The target is the large ribosomal subunit protein uL18 of Legionella pneumophila. Its binding site is a set of β-strands and adjoining loops that presents aromatic, aliphatic and polar side chains to a helical minibinder of 76 residues.

Target sequence: MNKQNARHRRGLKAKALIRKTGRSRLVVYRSGVHIYSQIVKSDQLGDKVLVASSTIDKELRSSLTGKSKVEQASLVGQLLGKRAKAAGITQVAFDRAGYKYHGRVKALAEGAREAGLDF

Starting binder sequence: SAKFMAVIPFFFRKKEQGLITARQFQSIIDILDANLKASDDEVVAVVRRRLGDKIADDLRAAYRRYDAEQAAAANQ

Predicted structure:
Amino acid sequence: MNKQNARHRRGLKAKALIRKTGRSRLVVYRSGVHIYSQIVKSDQLGDKVLVASSTIDKELRSSLTGKSKVEQASLVGQLLGKRAKAAGITQVAFDRAGYKYHGRVKALAEGAREAGLDF
Amino acid sequence: SAKFMAVIPFFFRKKEQGLITARQFQSIIDILDANLKASDDEVVAVVRRRLGDKIADDLRAAYRRYDAEQAAAANQ
Repeated sequence: MNKQNARHRRGLKAKALIRKTGRSRLVVYRSGVHIYSQIVKSDQLGDKVLVASSTIDKELRSSLTGKSKVEQASLVGQLLGKRAKAAGITQVAFDRAGYKYHGRVKALAEGAREAGLDF
Repeated sequence: SAKFMAVIPFFFRKKEQGLITARQFQSIIDILDANLKASDDEVVAVVRRRLGDKIADDLRAAYRRYDAEQAAAANQ
């Protein structure tokens, strides 16, 4: 086994430990046009989506008009947090999905915190 | 669509397990995002052309699992 594979496995162990503690994960995905977010909970059958929010949500359509992609990401995060609270979810683990913590990803995370999610 | 949001976590898990690369995962996101209104068969065909048979078969299986879950929920 080479050293790169060992480092990769260590990263997987850390993420597996986070899943083992039972916290739901806030995960972000983006394309060039849209940003998507979900709160998921892992179990033995796989990941279950508990709540979701994205720039394709009709609930956000009028609110997104005229806003930058960073501003839109903040609104996506705020809606995710609102939906999470309605579902009884307050504590999550933030998973950047390999994206850097800046720009749209950061704005989404800050919006979710503003809406009451703890992470 | 709801199906798009439901299948992303399956591929995210595969990426975290090292079964697909981060580049492949992002390509899946981009294809699904570009084909939000396409049928399952059309999306699977695009994924097969762009990313190969194994990822396309995984997507088909994820779609079938979602459909089975919706059918079971409707039966409650």

All structures and effects on binding are computed, and none has been tested by experiment. Each round edits the parent sequence, meaning the best design up to that point.

Round 1 makes M5W in the binder's first helix, where Met5 lies against target Tyr36 and Gln38 and forms a backbone hydrogen bond to the latter. The edit is predicted to weaken binding. No reliable pose emerges, perhaps because a rigid indole cannot follow the surface as flexible methionine does.

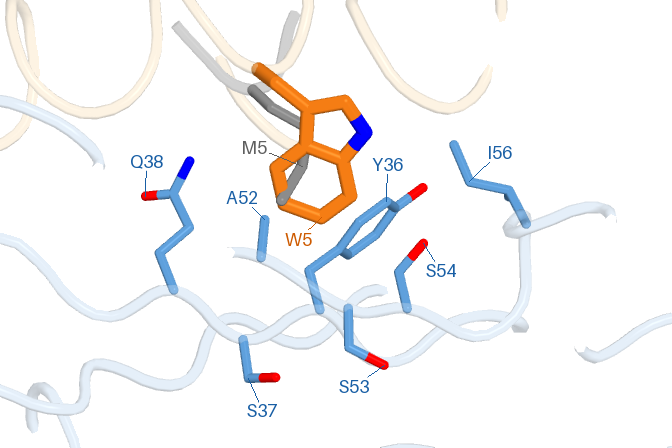
M5W, with the old side chain in gray, the new one in orange, and target residues including Tyr36 and Gln38 in blue. The close-ups each come from a single predicted structure, whose polar contacts are dashed; some don't hold up in repeat predictions, and the text doesn't count them.

Round 2, M5Y/E16W, replaces the same methionine along with binder Glu16, which forms a salt bridge with target Lys15 but lies near the like-charged Asp95. Predicted affinity is lower. The binder cannot be placed with confidence, and either new ring could be responsible.

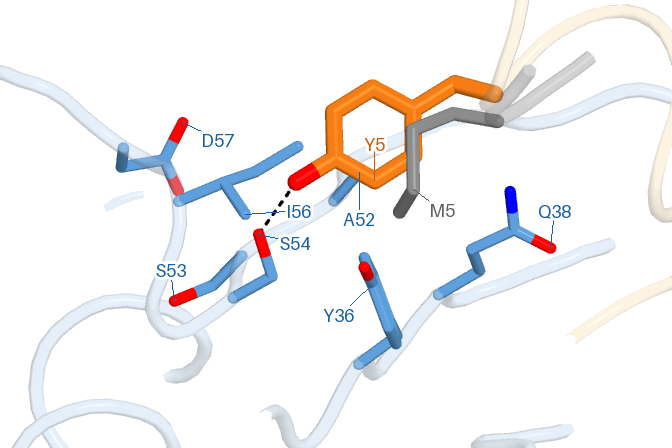
M5Y beside target Tyr36, Gln38 and Ile56.

In round 3, Q17R alters a first-helix glutamine that has no stable target contact. Predicted affinity is essentially unchanged, and the parent sequence is retained. Arginine likewise finds no lasting partner, which probably explains the indifference.

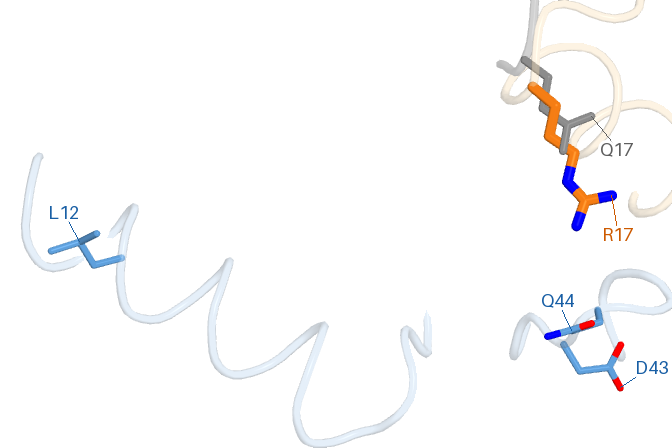
Q17R with target Leu12, Asp43 and Gln44.

Round 4 tests F12M/I29W. Binder Phe12 covers target Val27, Tyr29, Asp95 and Ala97, while Ile29, on the second helix, meets the same tyrosine. The pair is predicted to diminish binding greatly. No dependable pose results, possibly because packing around that tyrosine is disturbed from both helices.

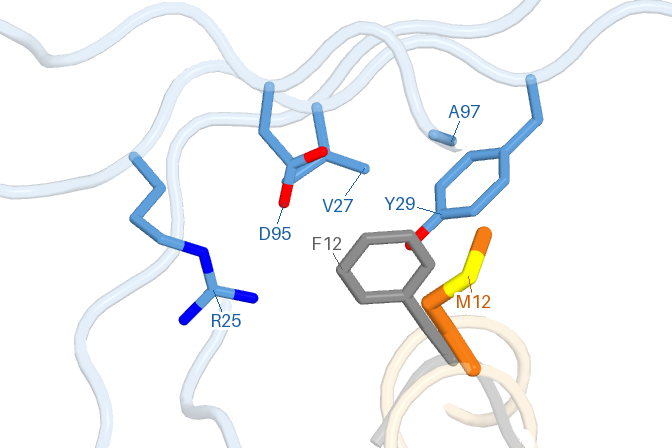
F12M with target Val27, Tyr29, Asp95 and Ala97.

Round 5 introduces P9K at a first-helix proline that rests on target Gln38 and Asp47. The variant is inferior by the score. Its placement is uncertain, but lysine may be too long for this space, despite the nearby acid.

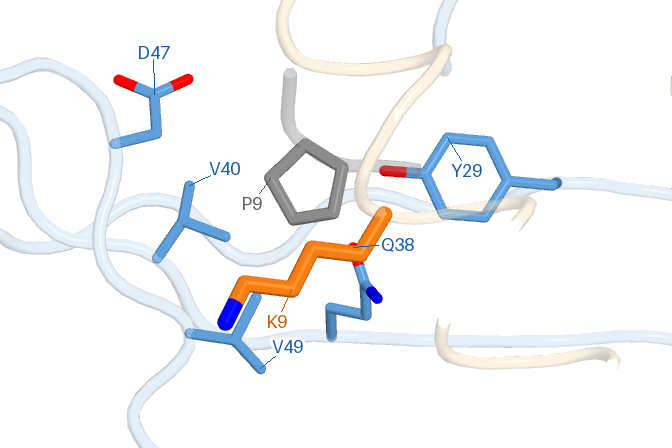
P9K near target Gln38, Asp47 and Val49.

Round 6 applies I29W alone, replacing the binder isoleucine that touches target Tyr29. Predicted affinity is far lower, and no clear binding mode is found. Tryptophan here is thus enough to cause a large loss, plausibly through crowding, while the separate effect of F12M remains unknown.

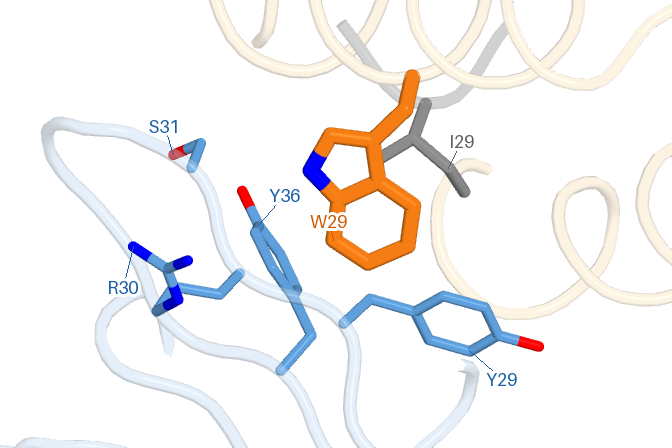
I29W beside target Tyr29, Ser31 and Tyr36.

In round 7, R13K/D33N changes two polar contacts. Binder Arg13 touches target Gly46 and pairs with Asp47; binder Asp33, on the second helix, hydrogen-bonds to target Ser31 and Tyr36. The edits are predicted to weaken binding severely. The pose is unresolved, suggesting that at least one position needs its particular charged group, even over a close relative.

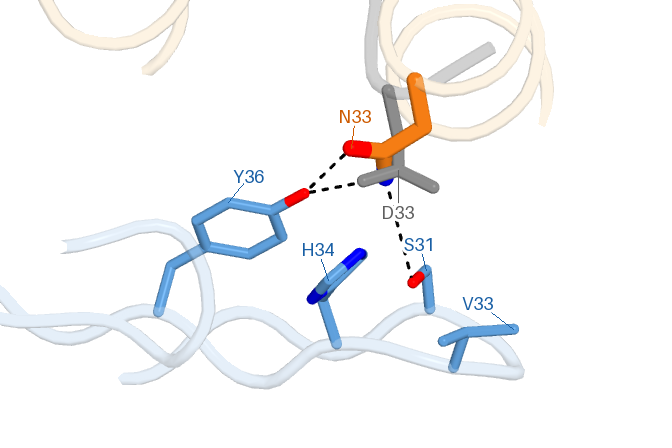
D33N with target Ser31, His34 and Tyr36.

Round 8 makes M5K at the binder methionine lying on target Tyr36 and Gln38. This is predicted to diminish binding, and it yields no trustworthy pose. Lysine is flexible but charged, so the position may need a side chain that is both pliable and nonpolar.

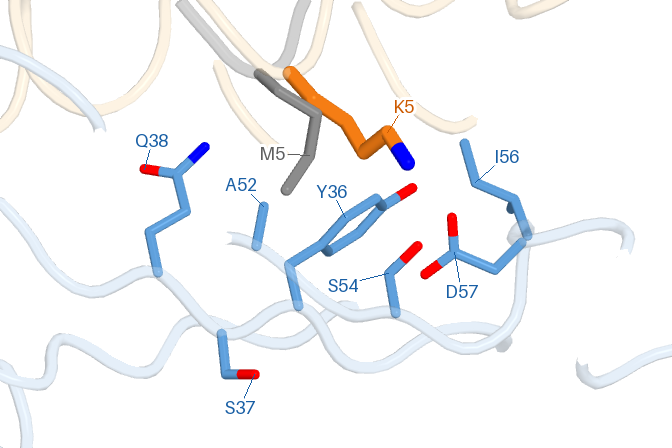
M5K near target Tyr36, Gln38 and Ala52.

Round 9, F12Y/E16R, edits the binder phenylalanine over target Val27, Tyr29, Asp95 and Ala97, and the glutamate paired with target Lys15. The combination is predicted to strengthen binding greatly and becomes the parent sequence. Binder Tyr12 keeps the ring's contacts and adds a hydrogen bond to target Asp95. Binder Arg16 gives up the salt bridge and lies near the like-charged target Arg25, but no longer places an acid beside Asp95. Both edits may therefore suit that aspartate, although their contributions are not separated.

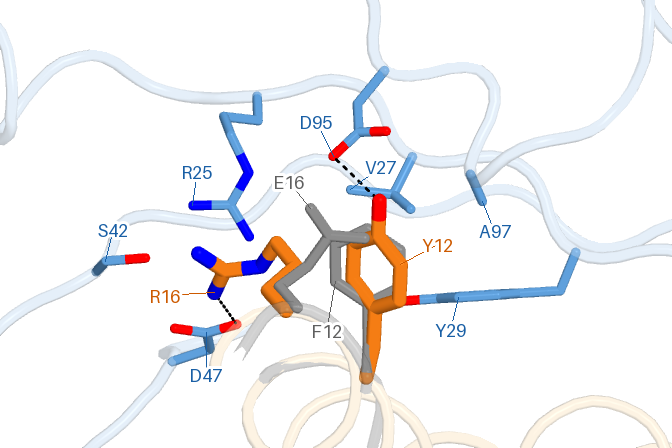
F12Y/E16R with target Arg25, Tyr29 and Asp95.

Round 10 tests Y12F/Q26V, removing the hydroxyl that bonds to target Asp95 and replacing second-helix Gln26, which hydrogen-bonds to target Tyr99 and the Arg30 backbone. The result is far inferior by the score. No convincing complex forms in the model, probably because neither new side chain can supply those bonds.

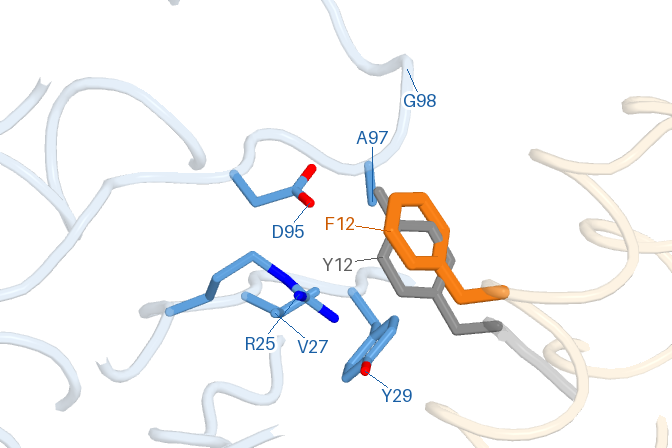
Y12F beside target Tyr29, Asp95 and Ala97.

In round 11, D33Y replaces the binder aspartate bonded to target Ser31 and Tyr36. Predicted affinity is much lower, with the binder's position left uncertain. A compact carboxylate can accept hydrogen bonds from two hydroxyls, an arrangement that a long phenol is unlikely to reproduce.

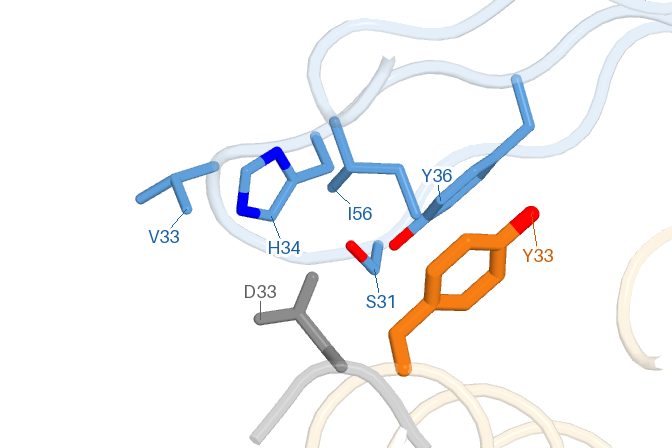
D33Y among target Ser31, His34 and Tyr36.

Round 12, F4V/Q26L, changes binder Phe4, which leans on target Tyr36, and Gln26, the partner of target Arg30 and Tyr99. It is predicted to diminish binding sharply. Both replacements still touch their respective tyrosines, but the glutamine's hydrogen bonds vanish. Binder Ile29 and Asp33 also lose packing against target Tyr29 and Tyr36, respectively, and new contacts with target Ser54 and His34 apparently fail to compensate.

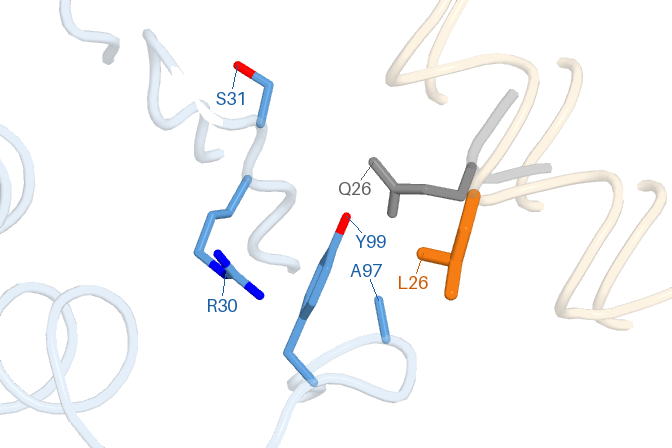
Q26L with target Arg30 and Tyr99.

Round 13 applies M5T/R16D to the binder methionine on target Tyr36 and Gln38 and the arginine near target Arg25. By the score, this variant is markedly inferior. Binder Thr5 keeps the backbone hydrogen bond but loses the packing, presumably for lack of reach, and Asp16 has no stable partner. Either change may contribute.

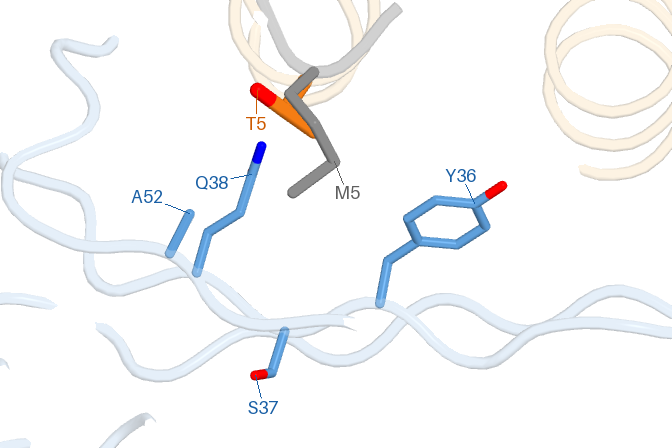
M5T beside target Tyr36 and Gln38.

In round 14, D30A shortens a second-helix aspartate that only grazes target Arg30 and Ser31. The edit is predicted to weaken binding. Alanine makes no persistent contact, and binder Ile29 leaves target Tyr29 as binder Asp33 meets target His34. A lost attraction to the arginine or a small shift of the helix could be the cause.

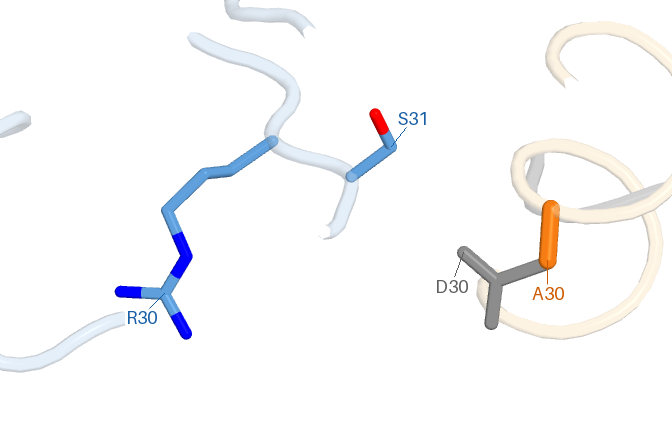
D30A near target Arg30 and Ser31.

Round 15 makes P9A at the binder proline, which now rests against target Gln38, Asp47 and Val49. It is predicted to boost binding substantially and is carried into the parent sequence. Alanine itself only skims the surface, but binder Met5 gains packing with target Ala52, and binder Arg13 with target Asp47. Alanine restores the backbone amide hydrogen that proline lacks, and may let the helix settle without the bulk that lysine brings.

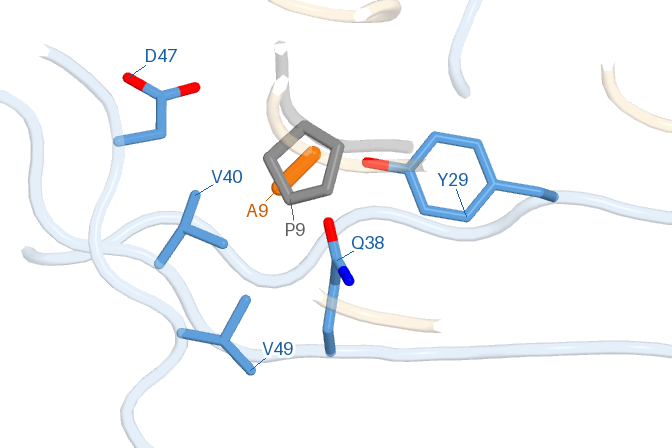
P9A with target Gln38, Val40, Asp47 and Val49.

Round 16, A6W/D33K, replaces binder Ala6, in marginal contact with target Val49, and the aspartate bonded to target Ser31 and Tyr36. Predicted affinity is far lower, and the pose is poorly defined. Lysine's inability to accept those hydrogen bonds is a plausible cause, though the tryptophan may also interfere.

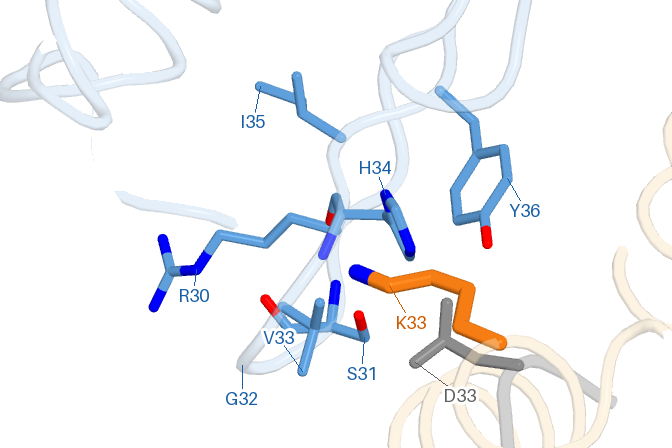
D33K laid onto the earlier design's pose, with target Ser31, His34 and Tyr36.

Round 17 tests R13W/D30Q. Binder Arg13 now hydrogen-bonds to the backbone of target Asp43, Gln44 and Gly46 besides pairing with Asp47, while binder Asp30 brushes target Arg30 and Ser31. The variant is inferior by the score. Tryptophan lies against target Leu45, Gly46 and Asp47, but this packing may not repay the lost polar bonds. Binder Gln30 has no steady partner and Ile29 again leaves target Tyr29, so the second edit may share the cost.

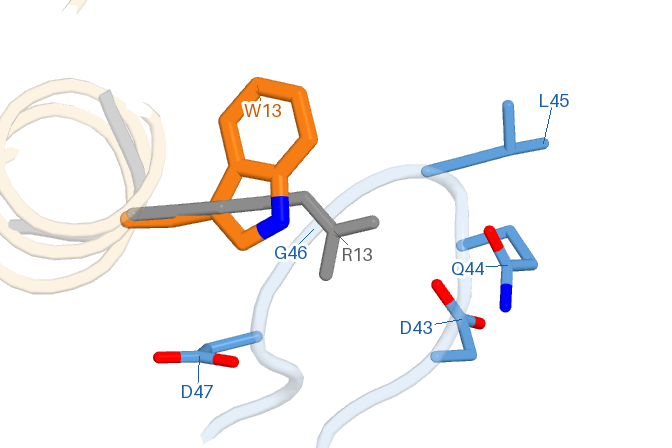
R13W with target Leu45, Gly46 and Asp47, the old binder laid onto the new pose.

In round 18, R16E/D57E changes the binder arginine near target Arg25 and a fourth-helix aspartate with no stable target contact. The pair is predicted to diminish binding. Neither glutamate engages the target consistently, and binder Arg13 loses its bond to the target Gln44 backbone. Returning an acid to the vicinity of target Asp95 may be unfavorable, though that edit is not isolated.

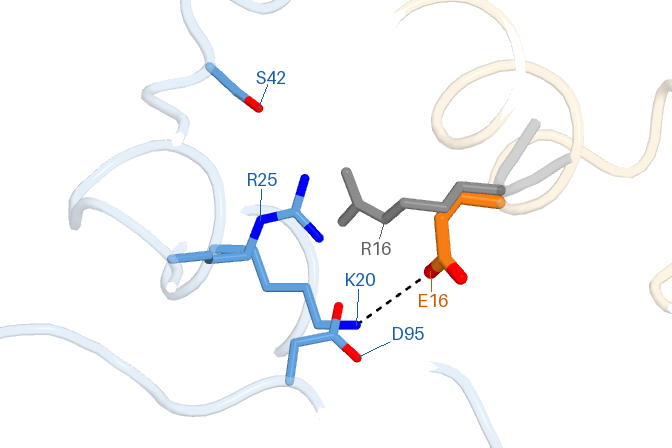
R16E with target Lys20, Arg25 and Asp95.

Round 19, Y12K/R65L, replaces the binder tyrosine that covers target Val27, Tyr29 and Ala97 and bonds to Asp95, along with a fourth-helix arginine that grazes target Leu45. Predicted affinity is much lower. Binder Lys12 forms a salt bridge with target Asp95 but retains packing only against Tyr29, and binder Leu65 makes no lasting contact. A charge pair appears to be a poor substitute for the ring, although R65L may contribute.

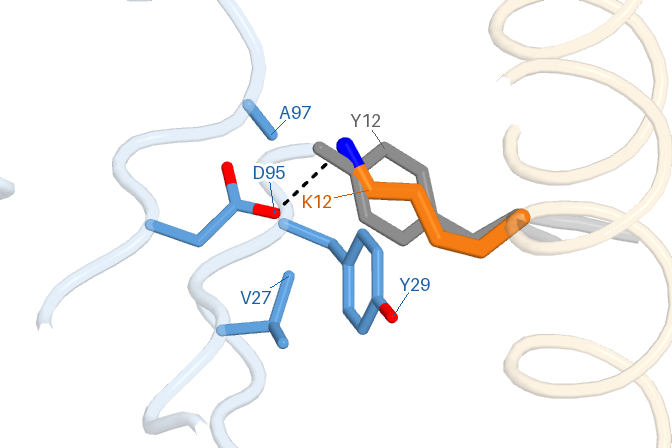
Y12K with target Val27, Tyr29, Asp95 and Ala97.

The best design overall is the round 15 variant, which carries P9A/F12Y/E16R. Its interface is modeled with confidence, and its predicted affinity is far higher than that of the starting design.

Final binder sequence: SAKFMAVIAFFYRKKRQGLITARQFQSIIDILDANLKASDDEVVAVVRRRLGDKIADDLRAAYRRYDAEQAAAANQ

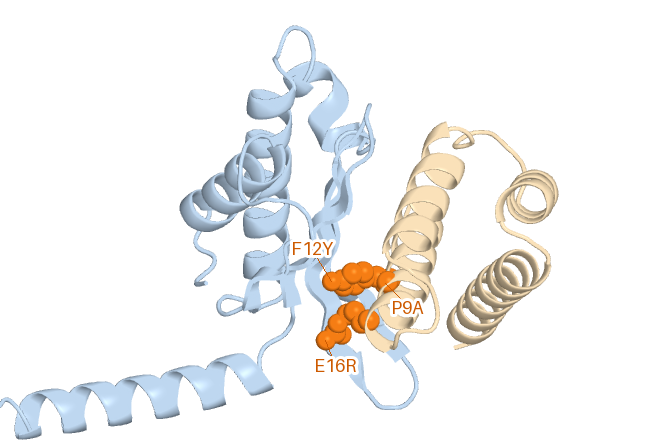
The final complex, with the target in pale blue, the binder in pale orange and the P9A/F12Y/E16R side chains as orange spheres.

The predictions favor a binder that covers two target tyrosines with nonpolar side chains: binder Phe4 and Met5 on Tyr36, and binder Ile8, Tyr12, Phe25 and Ile29 on Tyr29. On the first helix, they prefer flexible methionine at position 5, a small helix-forming residue at 9, and tyrosine at 12, bonded to target Asp95, in combination with arginine at 16. Polar anchors complete the interface: binder Arg13 holds the target segment from Asp43 to Asp47, binder Gln26 bonds to target Arg30 and Tyr99, and binder Asp33 bridges target Ser31 and Tyr36. The binder's peripheral Asp30 also appears worth keeping. The predictions disfavor tryptophan at 5 or 29, lysine at 5 or 9, and variants that give up the ring at 12 or the anchors' hydrogen bonds.